A tyrosine on a helix of dihydroneopterin aldolase, from an Alphaproteobacteria bacterium, marks the site addressed here by a 116-residue nanobody. The structures and outcomes that follow all come from computation, and none has been checked by experiment.

Target sequence: MSNIHYPARLGVHRLRLTPHLGYGEAERAVPQAIEVSVDLYLPQLPEACARDDGAFLCYHQLADVIKEVAYAQPYALIEYMAMRICAAIDAWLEHHAPLAGVRDVRYCFHLAKVQAAVPDLLGGSSFTYSTLPQGVPQ

Starting nanobody: EVQLVESGGGLVQAGGSLRLSCAASGSVFNIYAMGWYRQAPGKQRVVVASITSSGTIWYSNSVKGRFTISRDNAKNTVYLQMNSLKPEDTAVYYCWLVKDSTDHYWGQGTQVTVSS

Numbering runs sequentially along each chain rather than by an antibody scheme. Initially, the binder's CDR1 and CDR3 surround that tyrosine, Tyr71, while CDR2 meets target Glu68 and Ala72 and framework residues reach target His20 and Pro31. Each step alters the current lead, the best design so far.

## Step 1: T52I/S54Y/T102S

The T52I/S54Y/T102S mutant should bind the target far less avidly than the starting design. In the lead, CDR2 residues Thr52 and Ser54 both hydrogen-bond to target Glu68, and CDR3 Thr102 lies against target Arg16, Leu17 and Thr18. Isoleucine lacks the hydroxyl, tyrosine displaces it and serine sheds a methyl, but no reliable pose emerges to apportion blame.

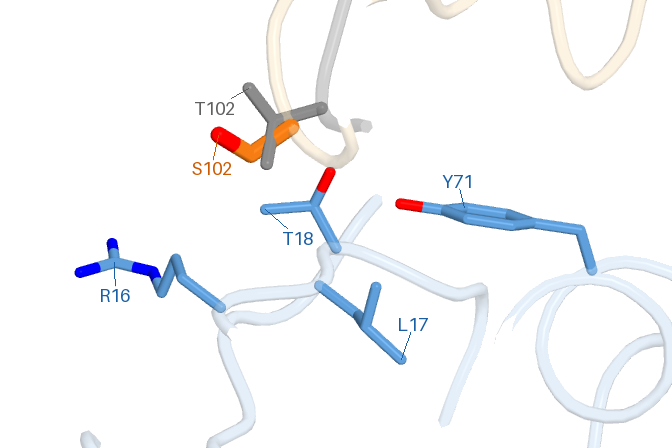
T102S near target Arg16, Leu17 and Thr18, with the old side chain gray, the new one orange and target residues blue. Throughout, dashed lines are the polar contacts of just the one model drawn; the description keeps to bonds found in a majority of the models.

## Step 2: T52D

The modeled complex suggests that T52D greatly loosens binding relative to the current lead. The variant's placement is uncertain, but exchanging a hydrogen-bond donor for a carboxylate beside target Glu68 plausibly introduces charge repulsion.

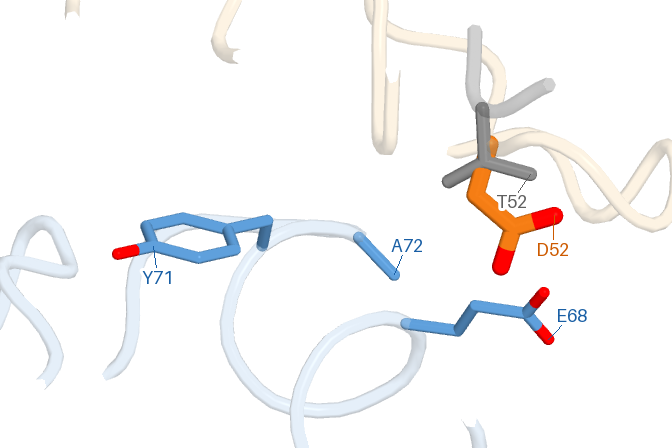
T52D with target Glu68, Tyr71 and Ala72.

## Step 3: S53T/T102M

For the S53T/T102M variant, predicted binding deteriorates sharply. Binder Ser53 only grazes target Glu68, whereas Thr102 nestles against the target strand and bonds through its backbone to Thr18. A long methionine may fit poorly there, although the replacements are not separated and the pose is unresolved.

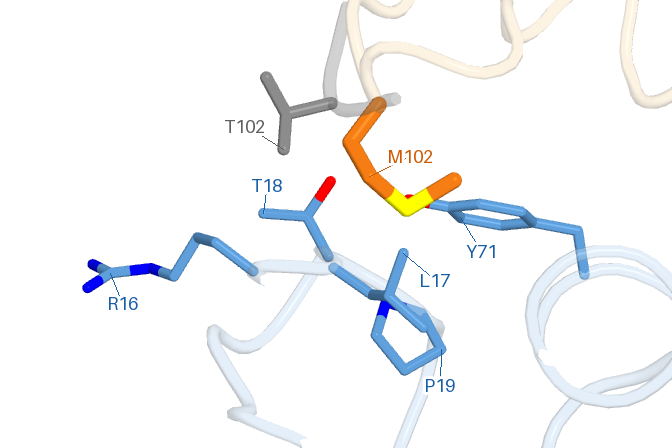
T102M, overlaid on the earlier design's pose, with target Arg16, Leu17 and Thr18.

## Step 4: A33W/S101D/H104N

A33W/S101D/H104N is predicted to render the binder much less potent at binding. In the lead, binder Ala33 touches target Tyr71, Ser101 hydrogen-bonds to target Lys67, and His104 bonds twice to target Thr18. Tryptophan could crowd the tyrosine, but without a dependable pose this remains conjecture.

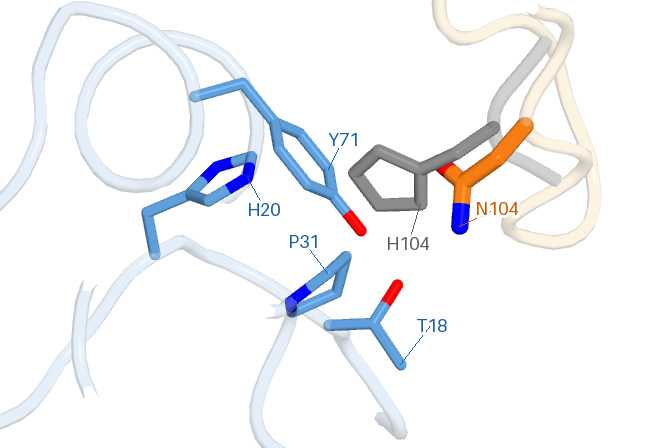
H104N, overlaid on the earlier design's pose, with target Thr18, Pro31 and Tyr71.

## Step 5: S101Y

The expected effect of S101Y on binding is to weaken it. Binder Tyr101 keeps the backbone hydrogen bond to target Tyr71 and leans on target Leu15, Leu17 and Lys67, but loses serine's bond to that lysine. The added bulk apparently brings no net benefit.

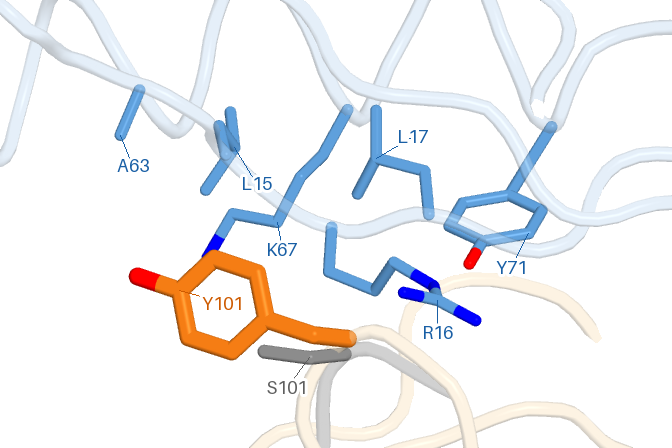
S101Y with target Leu15, Leu17, Lys67 and Tyr71.

## Step 6: S50L/V98L

In the S50L/V98L variant, the modeled association is far weaker than in the current lead. Leucine cannot reproduce the hydrogen bond from binder Ser50 to the backbone of target Ala72, and it enlarges binder Val98, which already abuts target Tyr71. Crowding is possible, though no trustworthy pose shows it.

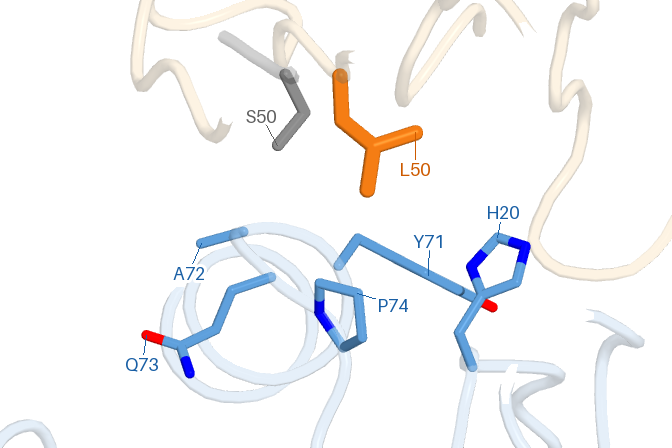
S50L with target Tyr71, Ala72 and Gln73.

## Step 7: A33S/T102F

The A33S/T102F mutant should bind less avidly than the current lead. It brings a hydroxyl next to target Tyr71 and substitutes a large ring for the compact threonine along target Arg16 to Thr18. Either could be unwelcome, and the new contacts cannot be assigned.

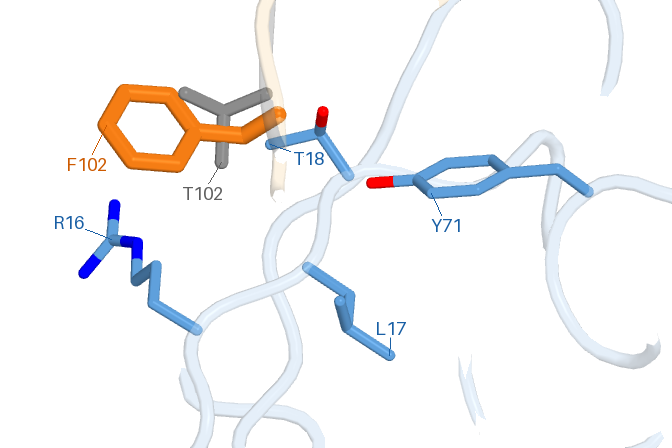
T102F with target Arg16, Leu17 and Thr18.

## Step 8: Y32N

Modeling suggests that Y32N tightens binding, and this variant becomes the current lead. The smaller CDR1 residue gives up its hydrogen bond and other contact with target Lys67 but still touches Tyr71. Backbone bonding to target Thr18 shifts from binder Thr102 to Ser101, while binder Ser50 releases target Ala72 and Thr102 leaves target Leu17. Removing the ring may let CDR3 settle differently, but these mixed changes do not fully explain the gain.

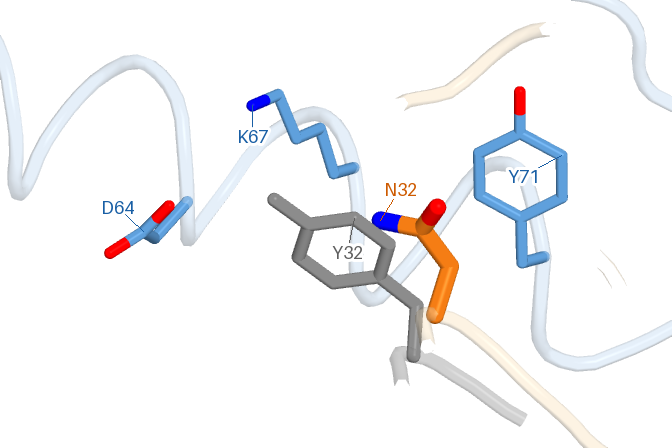
Y32N with target Asp64, Lys67 and Tyr71.

## Step 9: T52W

For the T52W variant, binding probably deteriorates severely, and no convincing pose is found. An indole is presumably too large for threonine's place against target Glu68 and Ala72. Like isoleucine and aspartate, it also lacks the hydroxyl that bonds to Glu68.

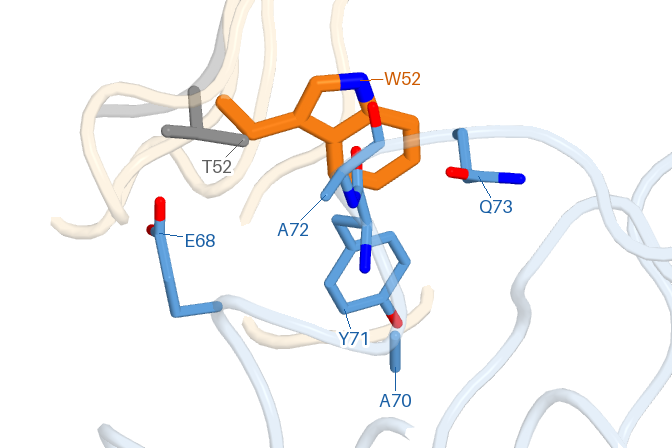
T52W, overlaid on the earlier design's pose, with target Glu68, Tyr71 and Ala72.

## Step 10: S101Y

S101Y, now alongside Asn32, is predicted to make the binder far less potent at binding. In this lead, the backbone of binder Ser101 bonds to both target Thr18 and Tyr71. A ring may disturb that arrangement, though the variant's contacts are undetermined.

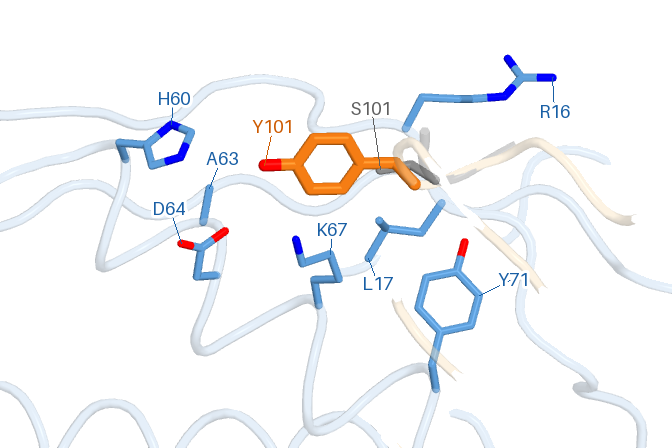
S101Y with target Arg16, Leu17, Lys67 and Tyr71.

## Step 11: S54G/S101L

What S54G/S101L does to predicted binding is weaken it greatly. Binder Gly54 still bonds to target Glu68, now through its backbone. Binder Leu101 retains the backbone bonds and adds contact with target Leu17 and Lys67, while its neighbor Thr102 loses target Arg16. Given the tyrosine results, bulk at 101 is the likelier cause.

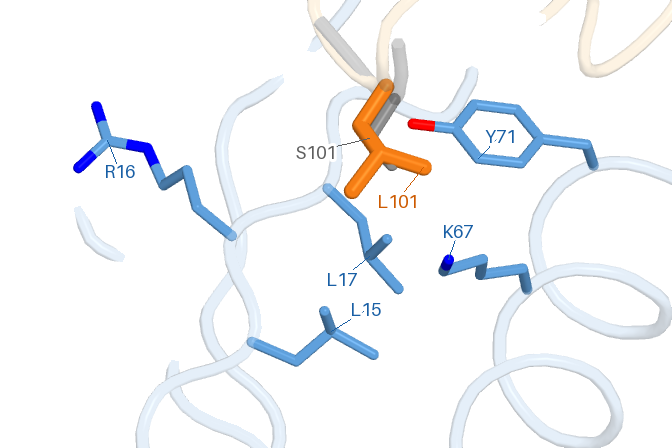
S101L with target Leu17, Lys67 and Tyr71.

## Step 12: F29S/S54G

In the F29S/S54G variant, the computed association is stronger than in the current lead, which it replaces. CDR1 position 29 makes no lasting target contact with either side chain. Binder Gly54 again offers its backbone to target Glu68, while binder Thr52 gains contact with target Tyr71 and Thr56 with target Ala72. Glycine may let CDR2 sit closer, but the credit cannot be divided.

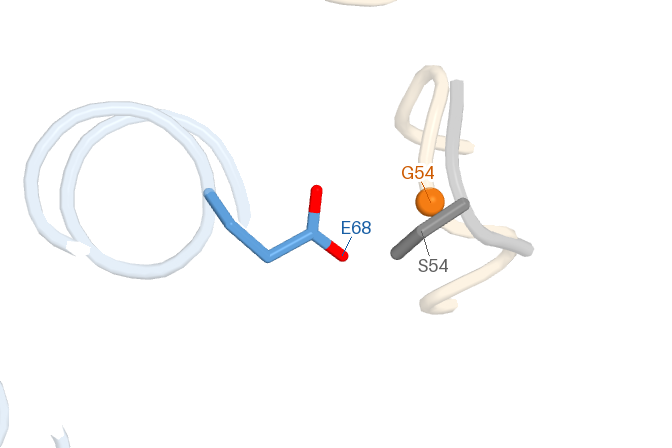
S54G with target Glu68.

## Step 13: S53H/S101A/H104N

The S53H/S101A/H104N mutant should bind more avidly than the current lead, and all three replacements are carried forward. Binder position 53 remains marginal to target Glu68. Binder Ala101 keeps its backbone bond to target Tyr71 but loses those to Thr18. Binder Asn104 preserves the bond to the side chain of target Thr18 and the contact with Pro31, dropping histidine's bond to the Thr18 backbone. Binder Val46 gains target Ala29, and Thr102 regains target Leu17. A closer fit might offset the lost bonds, though no replacement is isolated.

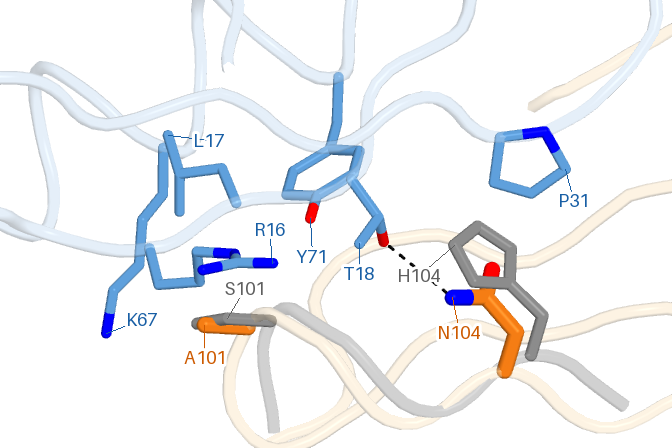
S101A and H104N with target Leu17, Thr18, Pro31 and Tyr71.

## Step 14: S50R/N104G

The modeled complex suggests that S50R/N104G substantially loosens binding. Where binder Ser50 made little contact, arginine bonds to the backbone of target Tyr71 and meets Gln73. Glycine at 104, however, abandons target Thr18 and Pro31, and contacts elsewhere shift, with binder Thr52 no longer resting against target Glu68. These losses may outweigh the new bonds.

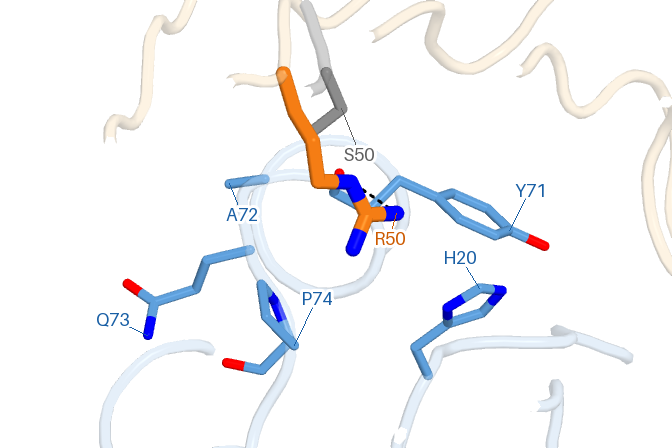
S50R with target Tyr71, Ala72 and Gln73.

## Step 15: G54S/N104T

For the G54S/N104T variant, binding probably deteriorates greatly. The restored binder Ser54 bonds to target Glu68, and Thr104 touches target Pro31 without asparagine's bond to Thr18. In the framework, Gln44 loses its bond to target Ala26, and Val46 leaves target Ala29. Threonine may be too short at 104, although the reversion at 54 could also contribute.

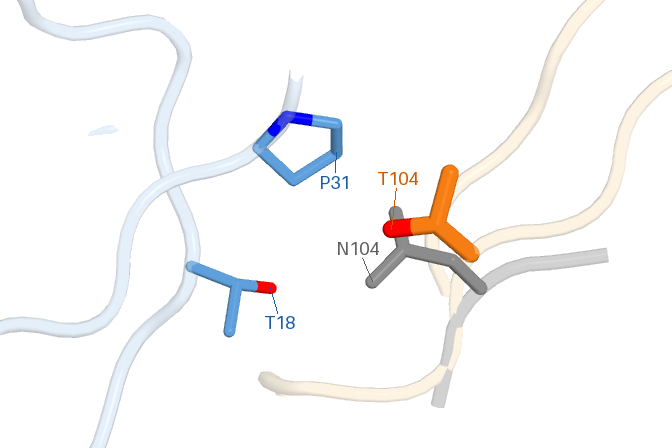
N104T with target Thr18 and Pro31.

## Step 16: V98N

V98N is expected to render the binder less potent at binding. Binder Asn98 stays against target Tyr71 and adds hydrogen bonds to it and to Thr18, yet binder Thr52 and Thr102 lose close contact with target Glu68 and Leu17, respectively. The new bonds may not repay the cost of burying an amide where a hydrophobic valine sat.

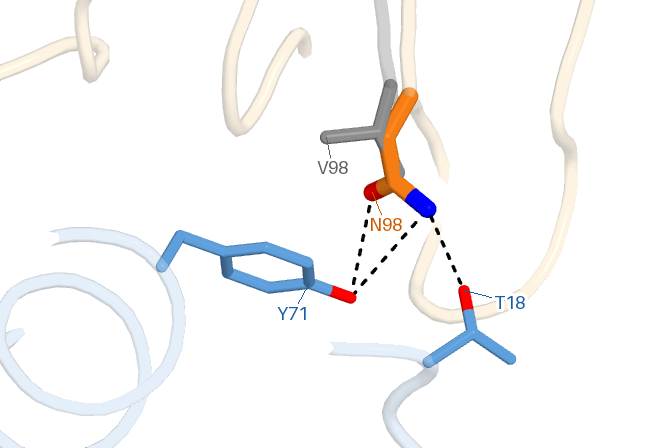
V98N with target Thr18 and Tyr71.

## What the predictions favor

The best design is that of step 13, carrying F29S/Y32N/S53H/S54G/S101A/H104N. It is predicted to bind far better than the starting nanobody, with a confidently modeled interface.

Final sequence: EVQLVESGGGLVQAGGSLRLSCAASGSVSNINAMGWYRQAPGKQRVVVASITHGGTIWYSNSVKGRFTISRDNAKNTVYLQMNSLKPEDTAVYYCWLVKDATDNYWGQGTQVTVSS

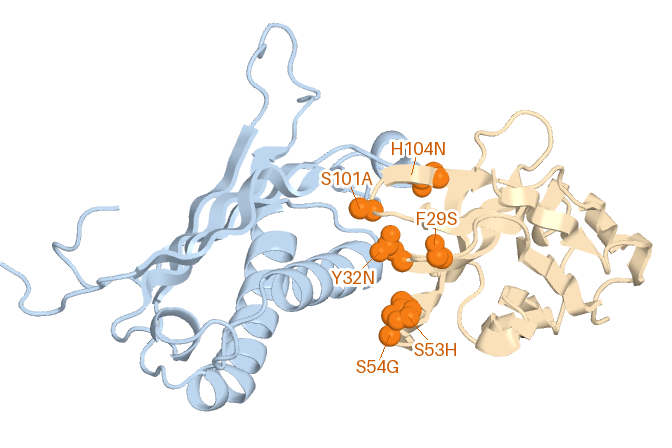
The whole final complex, with the target pale blue, the binder pale orange and side chains that differ from the start as orange spheres.

The predictions favor compact binder residues around target Tyr71: asparagine at 32, hydrophobic valine at 98, and alanine or serine at 101, whose backbone bonds to the tyrosine. Target Glu68 suits small, neutral donors, namely Thr52, Thr56 and the Gly54 backbone. Target Thr18 appears to need a polar side chain of sufficient reach at 104, such as asparagine or histidine, with Thr102 alongside. The binder's aromatic residues Tyr37, Trp96, Trp106 and Trp58 cover target His20, Pro31 and Pro74, but were never varied.

The models disfavor charge or bulk at 52, large side chains at 101 and an amide at 98. On weaker evidence from combined replacements, they also discourage changing Thr102, enlarging Ser50 or shortening Asn104. Extra contacts alone do not ensure better predicted binding.